# Mutating a nanobody against a PPOX class F420-dependent oxidoreductase

The target is a PPOX class F420-dependent oxidoreductase from a Gammaproteobacteria bacterium.

Target sequence: MDINARYISFRTFRRSGIAVDTPVWFASVDPDSHYLFSAADAGKVKRVKNSSTAQMATCDMRGGTLGLWHDCHAYVVLDSAETNIAYALLTRKYGWQMRFTNFFSRLSGRINQRAVIRLESGK

Starting nanobody, numbered sequentially along the chain: QVQLQESGGGLVQPGGSLRLSCAASGSISKSYVFGWYRQPPGKQREWVATITYQGDTLYADSVKGRFAISRDNAKNTVYLQMNDLKPEDTAVYYCNALRRGRHSWGQGTQVTVSS

Predicted complex (target, then binder):
């Protein structure tokens, strides 16, 4: 998977087996390990808590221009140290866009926290 | 599994400098993200700096511009150069290795600024 791409389509599955695809920002530690973030109450977070099975493919901002689908496992990051690393990597990759998003989250006084998800490529 | 051993801590006056070292041994992988954390007296452990295998560096706002993390992959050693030290930097400093959600920690080295 091209780790220099701007977006991935993150595929999670409902209990019914129906795939739900969402385009997301991501930052990579290495070619097999990636981080993304989401609202803590988002459907993708709920689905990851139910099952780690997921898929990912590079895409454009709207989820089009899909690359090849890769199998992965997704885990909600609970550790504050790992969360900080994930946000730092995301901020380095997305720069002012990430800072802008963070500024509005703080200004709005949001009650819900974000969740960080780690993606690990399948073996 | 990776094993970590810190060294270089000590007593220093405000404005001074120290260089911490962290020797890594055992099973080492390019997937490891190394970092420094610190635990000030009576406070929770906090993140200080991170370095990837490729040499990307990340810093907490409180130390940016004063501290520099580096690594020597041939020696499997991670460094933290701490300049312009302040009393607020007093803490036990821990080396950390992170891979696939798992942390490995060193024993810690004490840094005391002003006494």

All structures and binding effects here are computed estimates that experiments would have to confirm.

## Round 1: Q54->L + L98->P

Binder Q54, in CDR2, grazes target V29, while L98, in CDR3, rests against target E82. Computed binding goes down sharply, and the starting design stays. The variant cannot be placed reliably on the target. Proline may distort CDR3, though the two mutations are not tested separately.

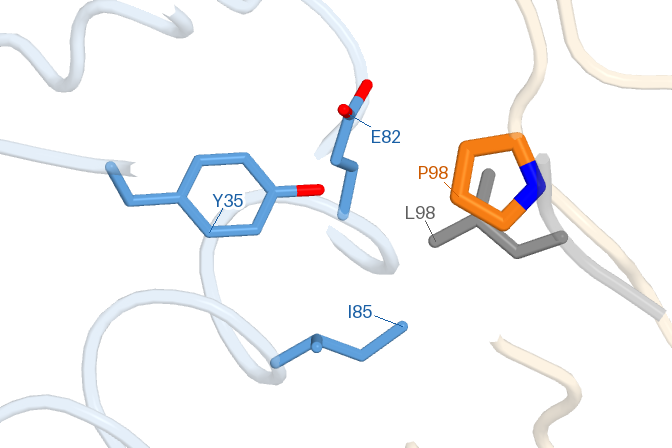
L98->P near target Y35, E82 and I85, with the old side chain gray, the new one orange and target residues blue. Each close-up shows one of several predicted models, with close polar atoms joined by dashes; some don't hold up in repeat predictions, and the text doesn't count them.

## Round 2: V33->A + H103->F

V33 in CDR1 lies against target V29, and H103 in CDR3 hydrogen-bonds to target D79. Predicted binding is greatly improved, and both mutations are carried forward.

A33 only brushes target V29, but F103 spreads over target D79 and helix residues A81, E82 and I85. Framework residues Y37 and W47 also gain contacts with that helix. The nonpolar ring probably suits this surface, although the smaller alanine may also help the binder settle.

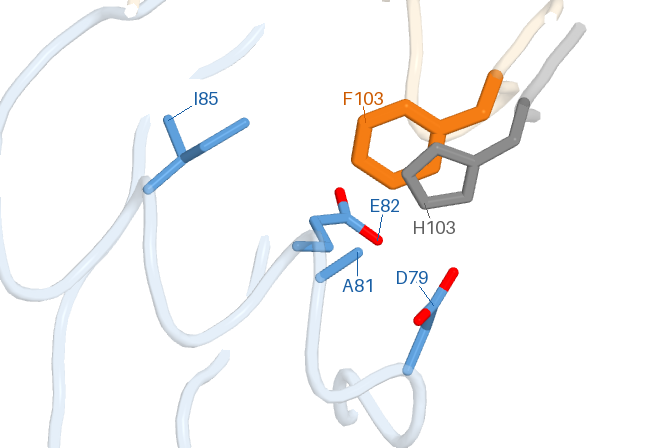
H103->F beside target D79, A81, E82 and I85.

## Round 3: R99->V + F103->I

R99 in CDR3 forms salt bridges with target D30 and D32, and F103 covers the target helix. The pair is strongly disfavored by the calculation and is dropped. V99 makes no lasting contact, and I103 reaches only target A81 and E82. Lost charge pairing and reduced coverage could both contribute.

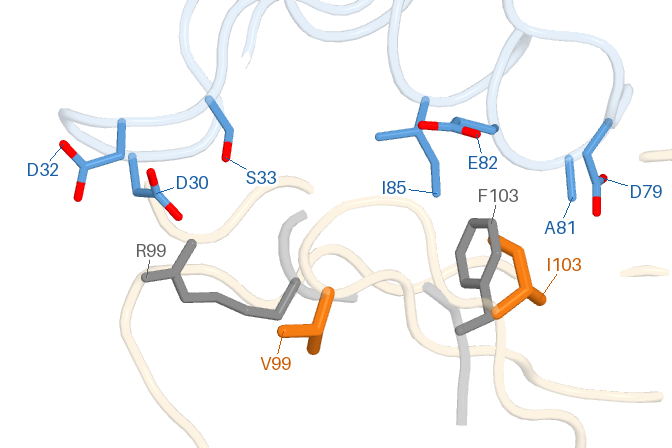
R99->V + F103->I with target D30, D32, D79, A81, E82 and I85.

## Round 4: Y53->K + D56->N + R100->N

In CDR2, Y53 touches target V29, D30 and P31, and D56 pairs with target R92. In CDR3, R100 pairs with target E120 and hydrogen-bonds to nearby backbone. The combination is predicted to be severely damaging and is discarded. No dependable binding position emerges, perhaps because an aromatic contact and charge pairs are removed together.

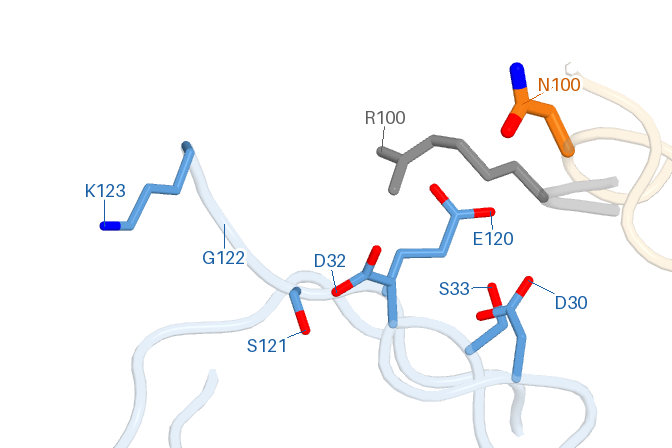
R100->N near target D30, E120, S121 and K123.

## Round 5: K30->S + Y53->S + Q54->L

K30 in CDR1 has no stable partner, Y53 lies over target V29 to P31, and Q54 skims target I3. Computed binding goes up, making this the best design so far.

Binder S30 remains uninvolved, S53 hydrogen-bonds to the backbone of target V29, and L54 covers target I3 and S28 to P31. A plausible reading is that shrinking position 53 lets CDR2 approach the target strand while leucine takes over the nonpolar packing.

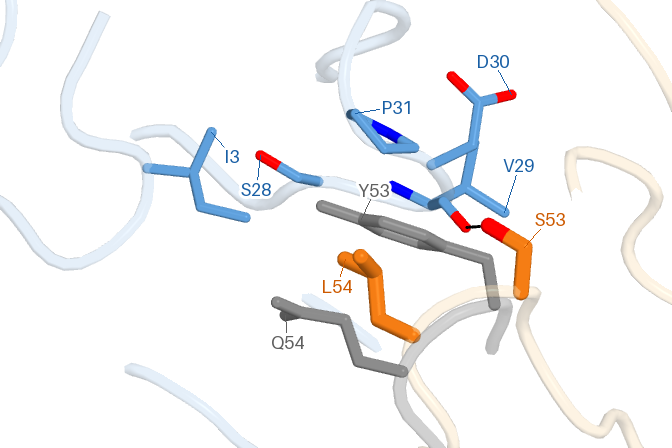
Y53->S + Q54->L beside target I3 and S28 to P31.

## Round 6: L54->G + L58->Y + R100->L

L54 covers the patch around target V29, L58 in CDR2 meets target A88, L89 and R92, and R100 forms salt bridges with target D32 and E120. By the score, the variant is far inferior to the best design so far. With no trustworthy complex, the cause is uncertain: glycine removes a packing side chain, and tyrosine may crowd the helix.

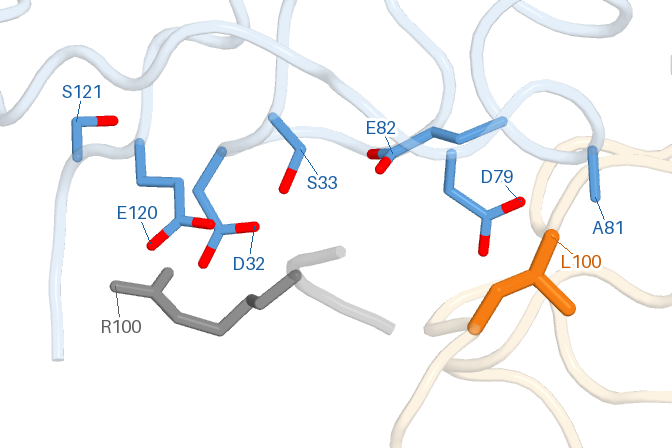
R100->L, with the variant laid onto the earlier design's pose, near target D32, E120 and S121.

## Round 7: R100->H + G101->L + F103->P

Within CDR3, R100 pairs with target D32 and E120, G101 grazes target E82, R118 and E120, and F103 covers the helix. Predicted binding is greatly reduced, so none is kept. All three new residues lack steady contacts with the target. Replacing a flexible glycine and adding a proline may reshape the loop.

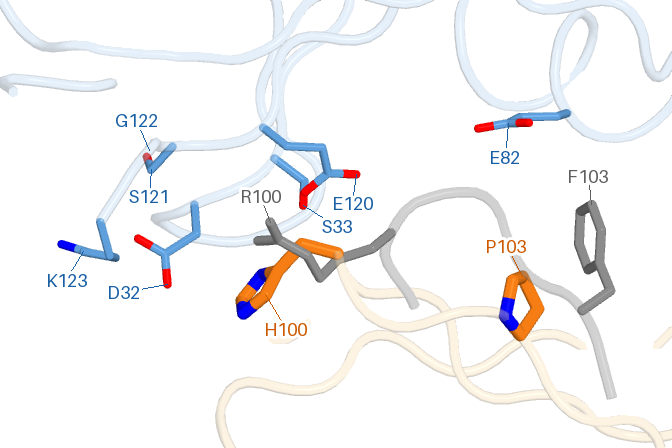
R100->H + F103->P with target D32, E82, E120 and S121.

## Round 8: T52->V + R99->H

T52 in CDR2 touches target V29, and R99 pairs with target D30 and D32. The calculation disfavors these mutations, and they are set aside. V52 keeps its contact, although binder L54 loses target V29, and H99 finds no stable partner. Histidine, shorter and mostly neutral, probably cannot replace arginine beside the aspartates.

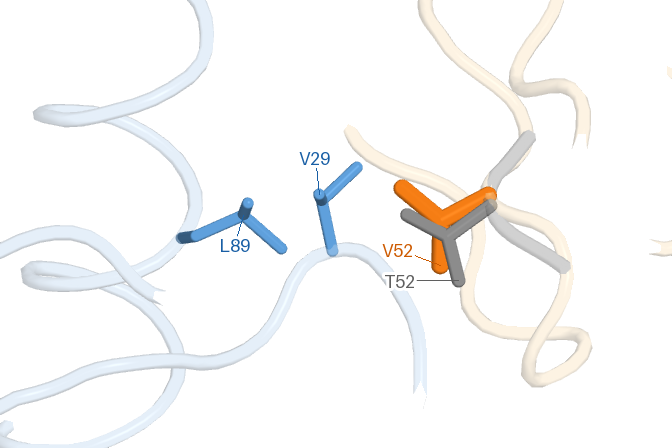
T52->V with target V29 and L89.

## Round 9: T52->R + G101->R + F103->I

T52 sits against target V29, G101 lightly meets target E82, R118 and E120, and F103 lies on the helix. Computed binding goes down steeply, leaving the round 5 design in place. The model finds no convincing way for the proteins to meet. Arginine may be too bulky at these sites, and the ring at 103 is also gone.

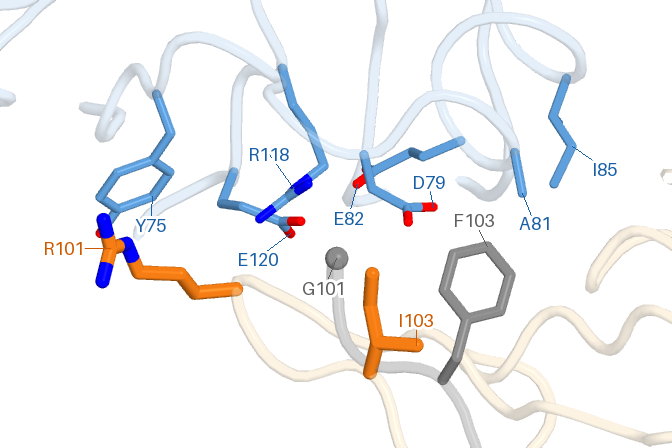
G101->R + F103->I near target A81, E82, I85, R118 and E120.

## Round 10: S31->K + L54->Y + R100->V

S31 in CDR1 brushes target D30, L54 covers target I3 and S28 to P31, and R100 pairs with target D32 and E120. The set is predicted to be advantageous and becomes the best design so far.

K31 now forms a salt bridge with target D32. Y54 preserves the leucine's contacts and adds a hydrogen bond to the backbone of target D30, while S53 gains a backbone-to-backbone bond with target V29. V100 still touches target E120. Together, the gains apparently outweigh the arginine's lost salt bridges.

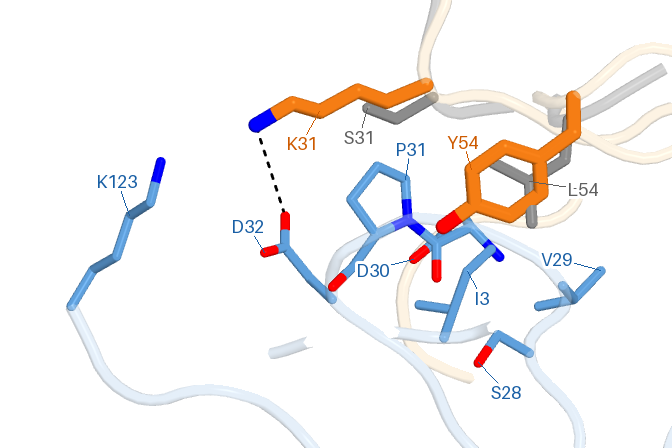
S31->K + L54->Y beside target I3 and S28 to D32.

## Round 11: L58->V + L98->M

L58 contacts target A88, L89 and R92, whereas L98 only skims target V29, Y35 and I85. Predicted binding is essentially unchanged, and the round 10 design is retained. V58 reaches the same helix residues, and M98 stays peripheral. These conservative swaps seem to preserve the overall fit, despite some exchange of contacts elsewhere.

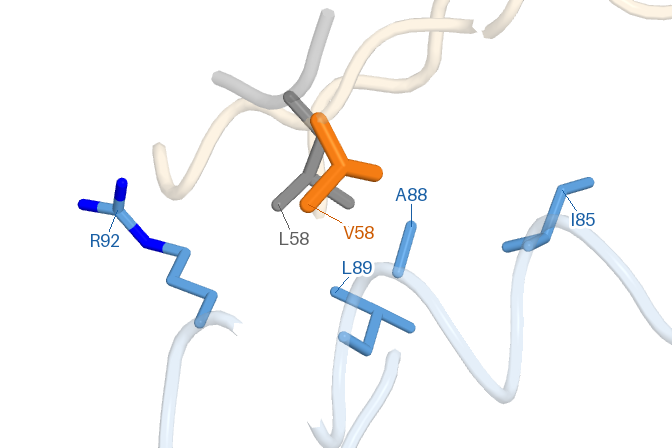
L58->V beside target I85, A88, L89 and R92.

## Round 12: K31->F + Y54->L + V100->R

K31 pairs with target D32, Y54 covers the strand and bonds to target D30, and V100 touches target E120. The variant is heavily disfavored by the calculation and is dropped.

F31 has no steady partner, L54 packs without the hydrogen bond, and S53 loses its bonds to target V29. R100 regains a salt bridge with target E120. This sequence differs from the round 5 design only by phenylalanine in place of serine at 31, which suggests that the ring fits poorly beside the acidic loop.

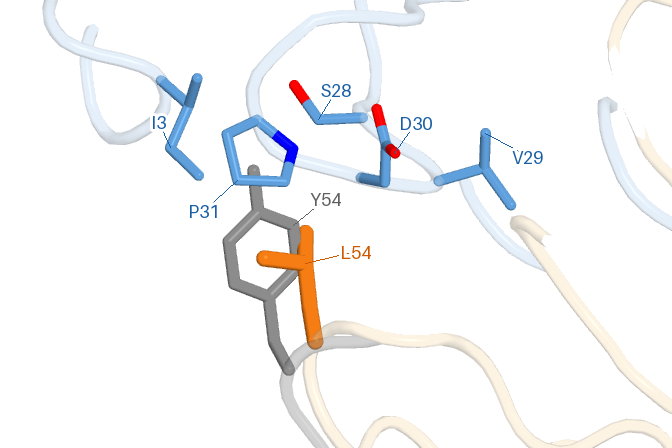
Y54->L with target I3 and S28 to P31.

## Round 13: Y54->H + V100->Q

Y54 spans target I3 and S28 to P31, and V100 leans on target E120. Predicted binding is reduced, so both original residues stay. Q100 maintains its contact, but H54 reaches only target I3 and V29 and lacks the backbone hydrogen bond. The smaller ring is the likelier cause, though it is not tested alone.

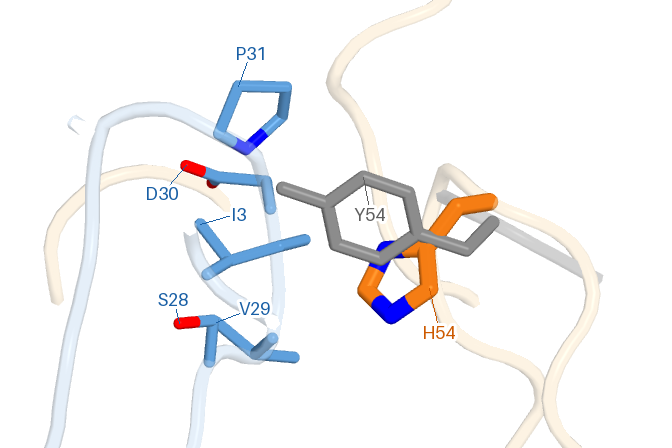
Y54->H beside target I3 and S28 to P31.

## Round 14: D56->N + R99->G + F103->S

D56 pairs with target R92, R99 pairs with target D30 and D32, and F103 covers target A81, E82 and I85. These mutations are predicted to be highly damaging and are not kept. N56 touches target R92 without a salt bridge, G99 merely grazes target E120, and S103 has no lasting contact. Several anchors probably weaken at once.

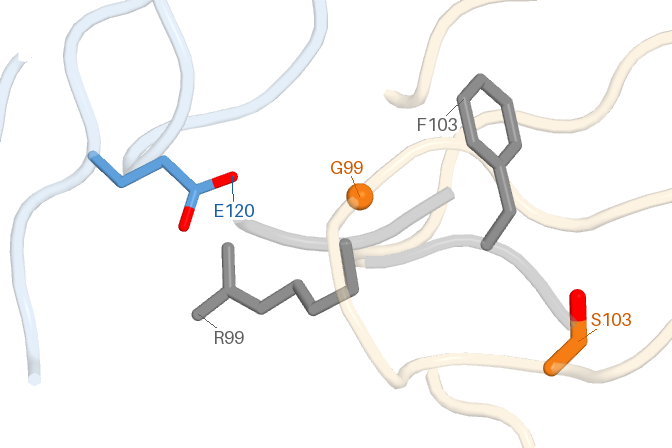
R99->G + F103->S near target E120, with the old binder laid onto the new pose.

## Round 15: Y54->I + L58->M + G101->F

Y54 covers the target strand, L58 meets target A88, L89 and R92, and G101 brushes target E82 and R118. The result is far inferior by the score and is discarded. Its placement is too uncertain for contacts to explain why, although every variant that enlarges G101 has fared poorly, always alongside other mutations.

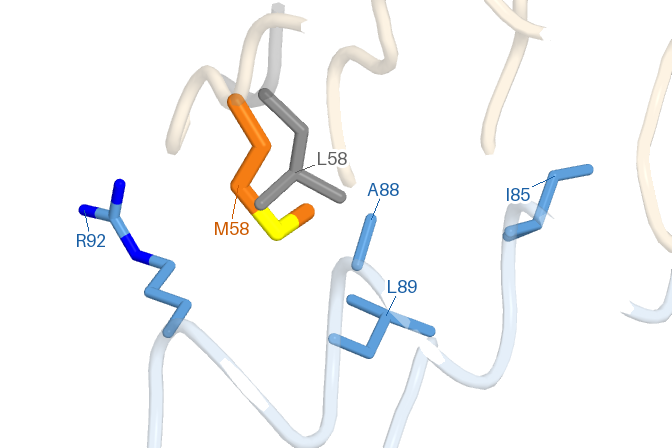
L58->M near target I85, A88, L89 and R92.

## Round 16: K31->F + Y54->L + F103->S

K31 pairs with target D32, Y54 spans target I3 and S28 to P31, and F103 rests on target A81, E82 and I85. Computed binding goes down markedly, and the best design so far stands. F31 lacks a stable contact, L54 covers only target V29 to P31, and S103 hydrogen-bonds to target D79. That bond seems a poor exchange for the lost packing and charge pairing.

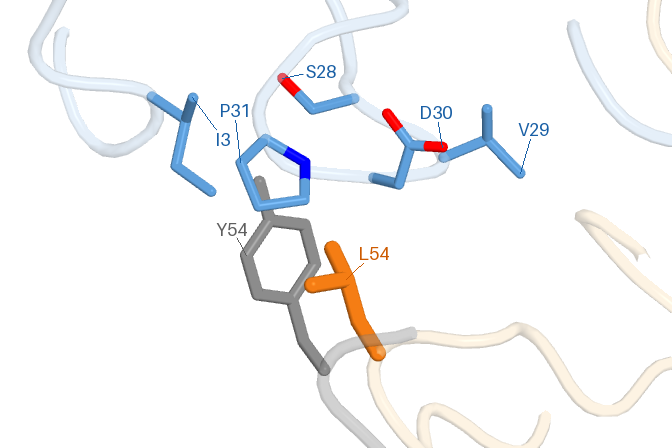
Y54->L near target I3 and S28 to P31.

## Round 17: S53->F + F103->H

S53 hydrogen-bonds to the backbone of target V29 and touches target D30, while F103 covers the helix. The calculation disfavors the pair, and neither is adopted. F53 keeps the backbone-to-backbone bond and reaches target P31, but lacks the serine's hydroxyl bond. H103 trades helix packing for a hydrogen bond to target D79. Either loss could explain the decline.

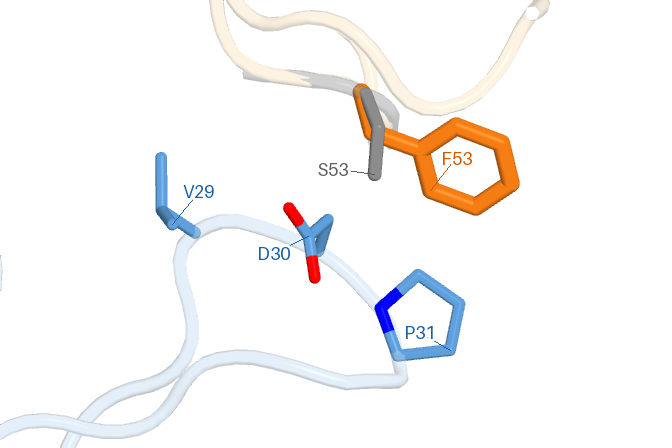
S53->F beside target V29, D30 and P31.

## What this target wants from a binder

The best design overall comes from round 10 and carries K30->S + S31->K + V33->A + Y53->S + Q54->Y + R100->V + H103->F. Its predicted binding is greatly improved over the start, and its interface is modelled with confidence.

Final sequence: QVQLQESGGGLVQPGGSLRLSCAASGSISSKYAFGWYRQPPGKQREWVATITSYGDTLYADSVKGRFAISRDNAKNTVYLQMNDLKPEDTAVYYCNALRVGRFSWGQGTQVTVSS

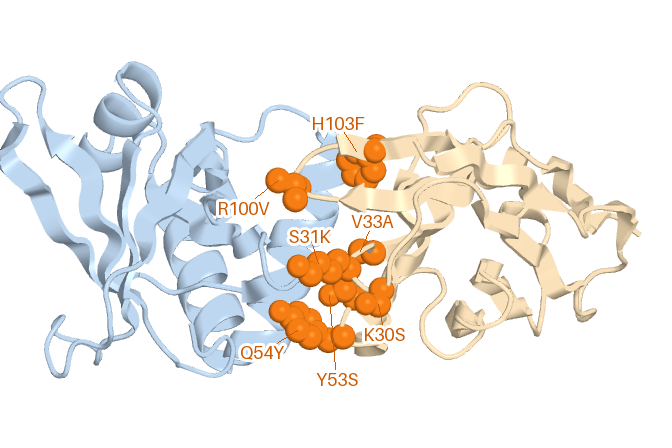
The whole final complex, with the target pale blue, the binder pale orange and side chains that differ from the start as orange spheres.

Because the mutations come in groups, preferences at single positions are inferences. Along the target strand around V29, the predictions favor a small hydrogen-bonding residue at binder position 53 and tyrosine at 54, which both packs broadly and bonds to the backbone. On the target helix from A81 to R92, they favor phenylalanine at binder position 103 and an aliphatic residue such as leucine or valine at 58, supported by binder Y37, W47, T50 and W105.

The predictions also favor complementary charges, with binder K31 and R99 facing the acidic patch of target D30 and D32, and binder D56 facing target R92. Binder position 100 can do without a charge, as valine suffices against target E120. The calculations argue against proline in CDR3, bulky residues at 101, phenylalanine at 31, removing the charge at 56 or 99, and smaller or more polar replacements for F103.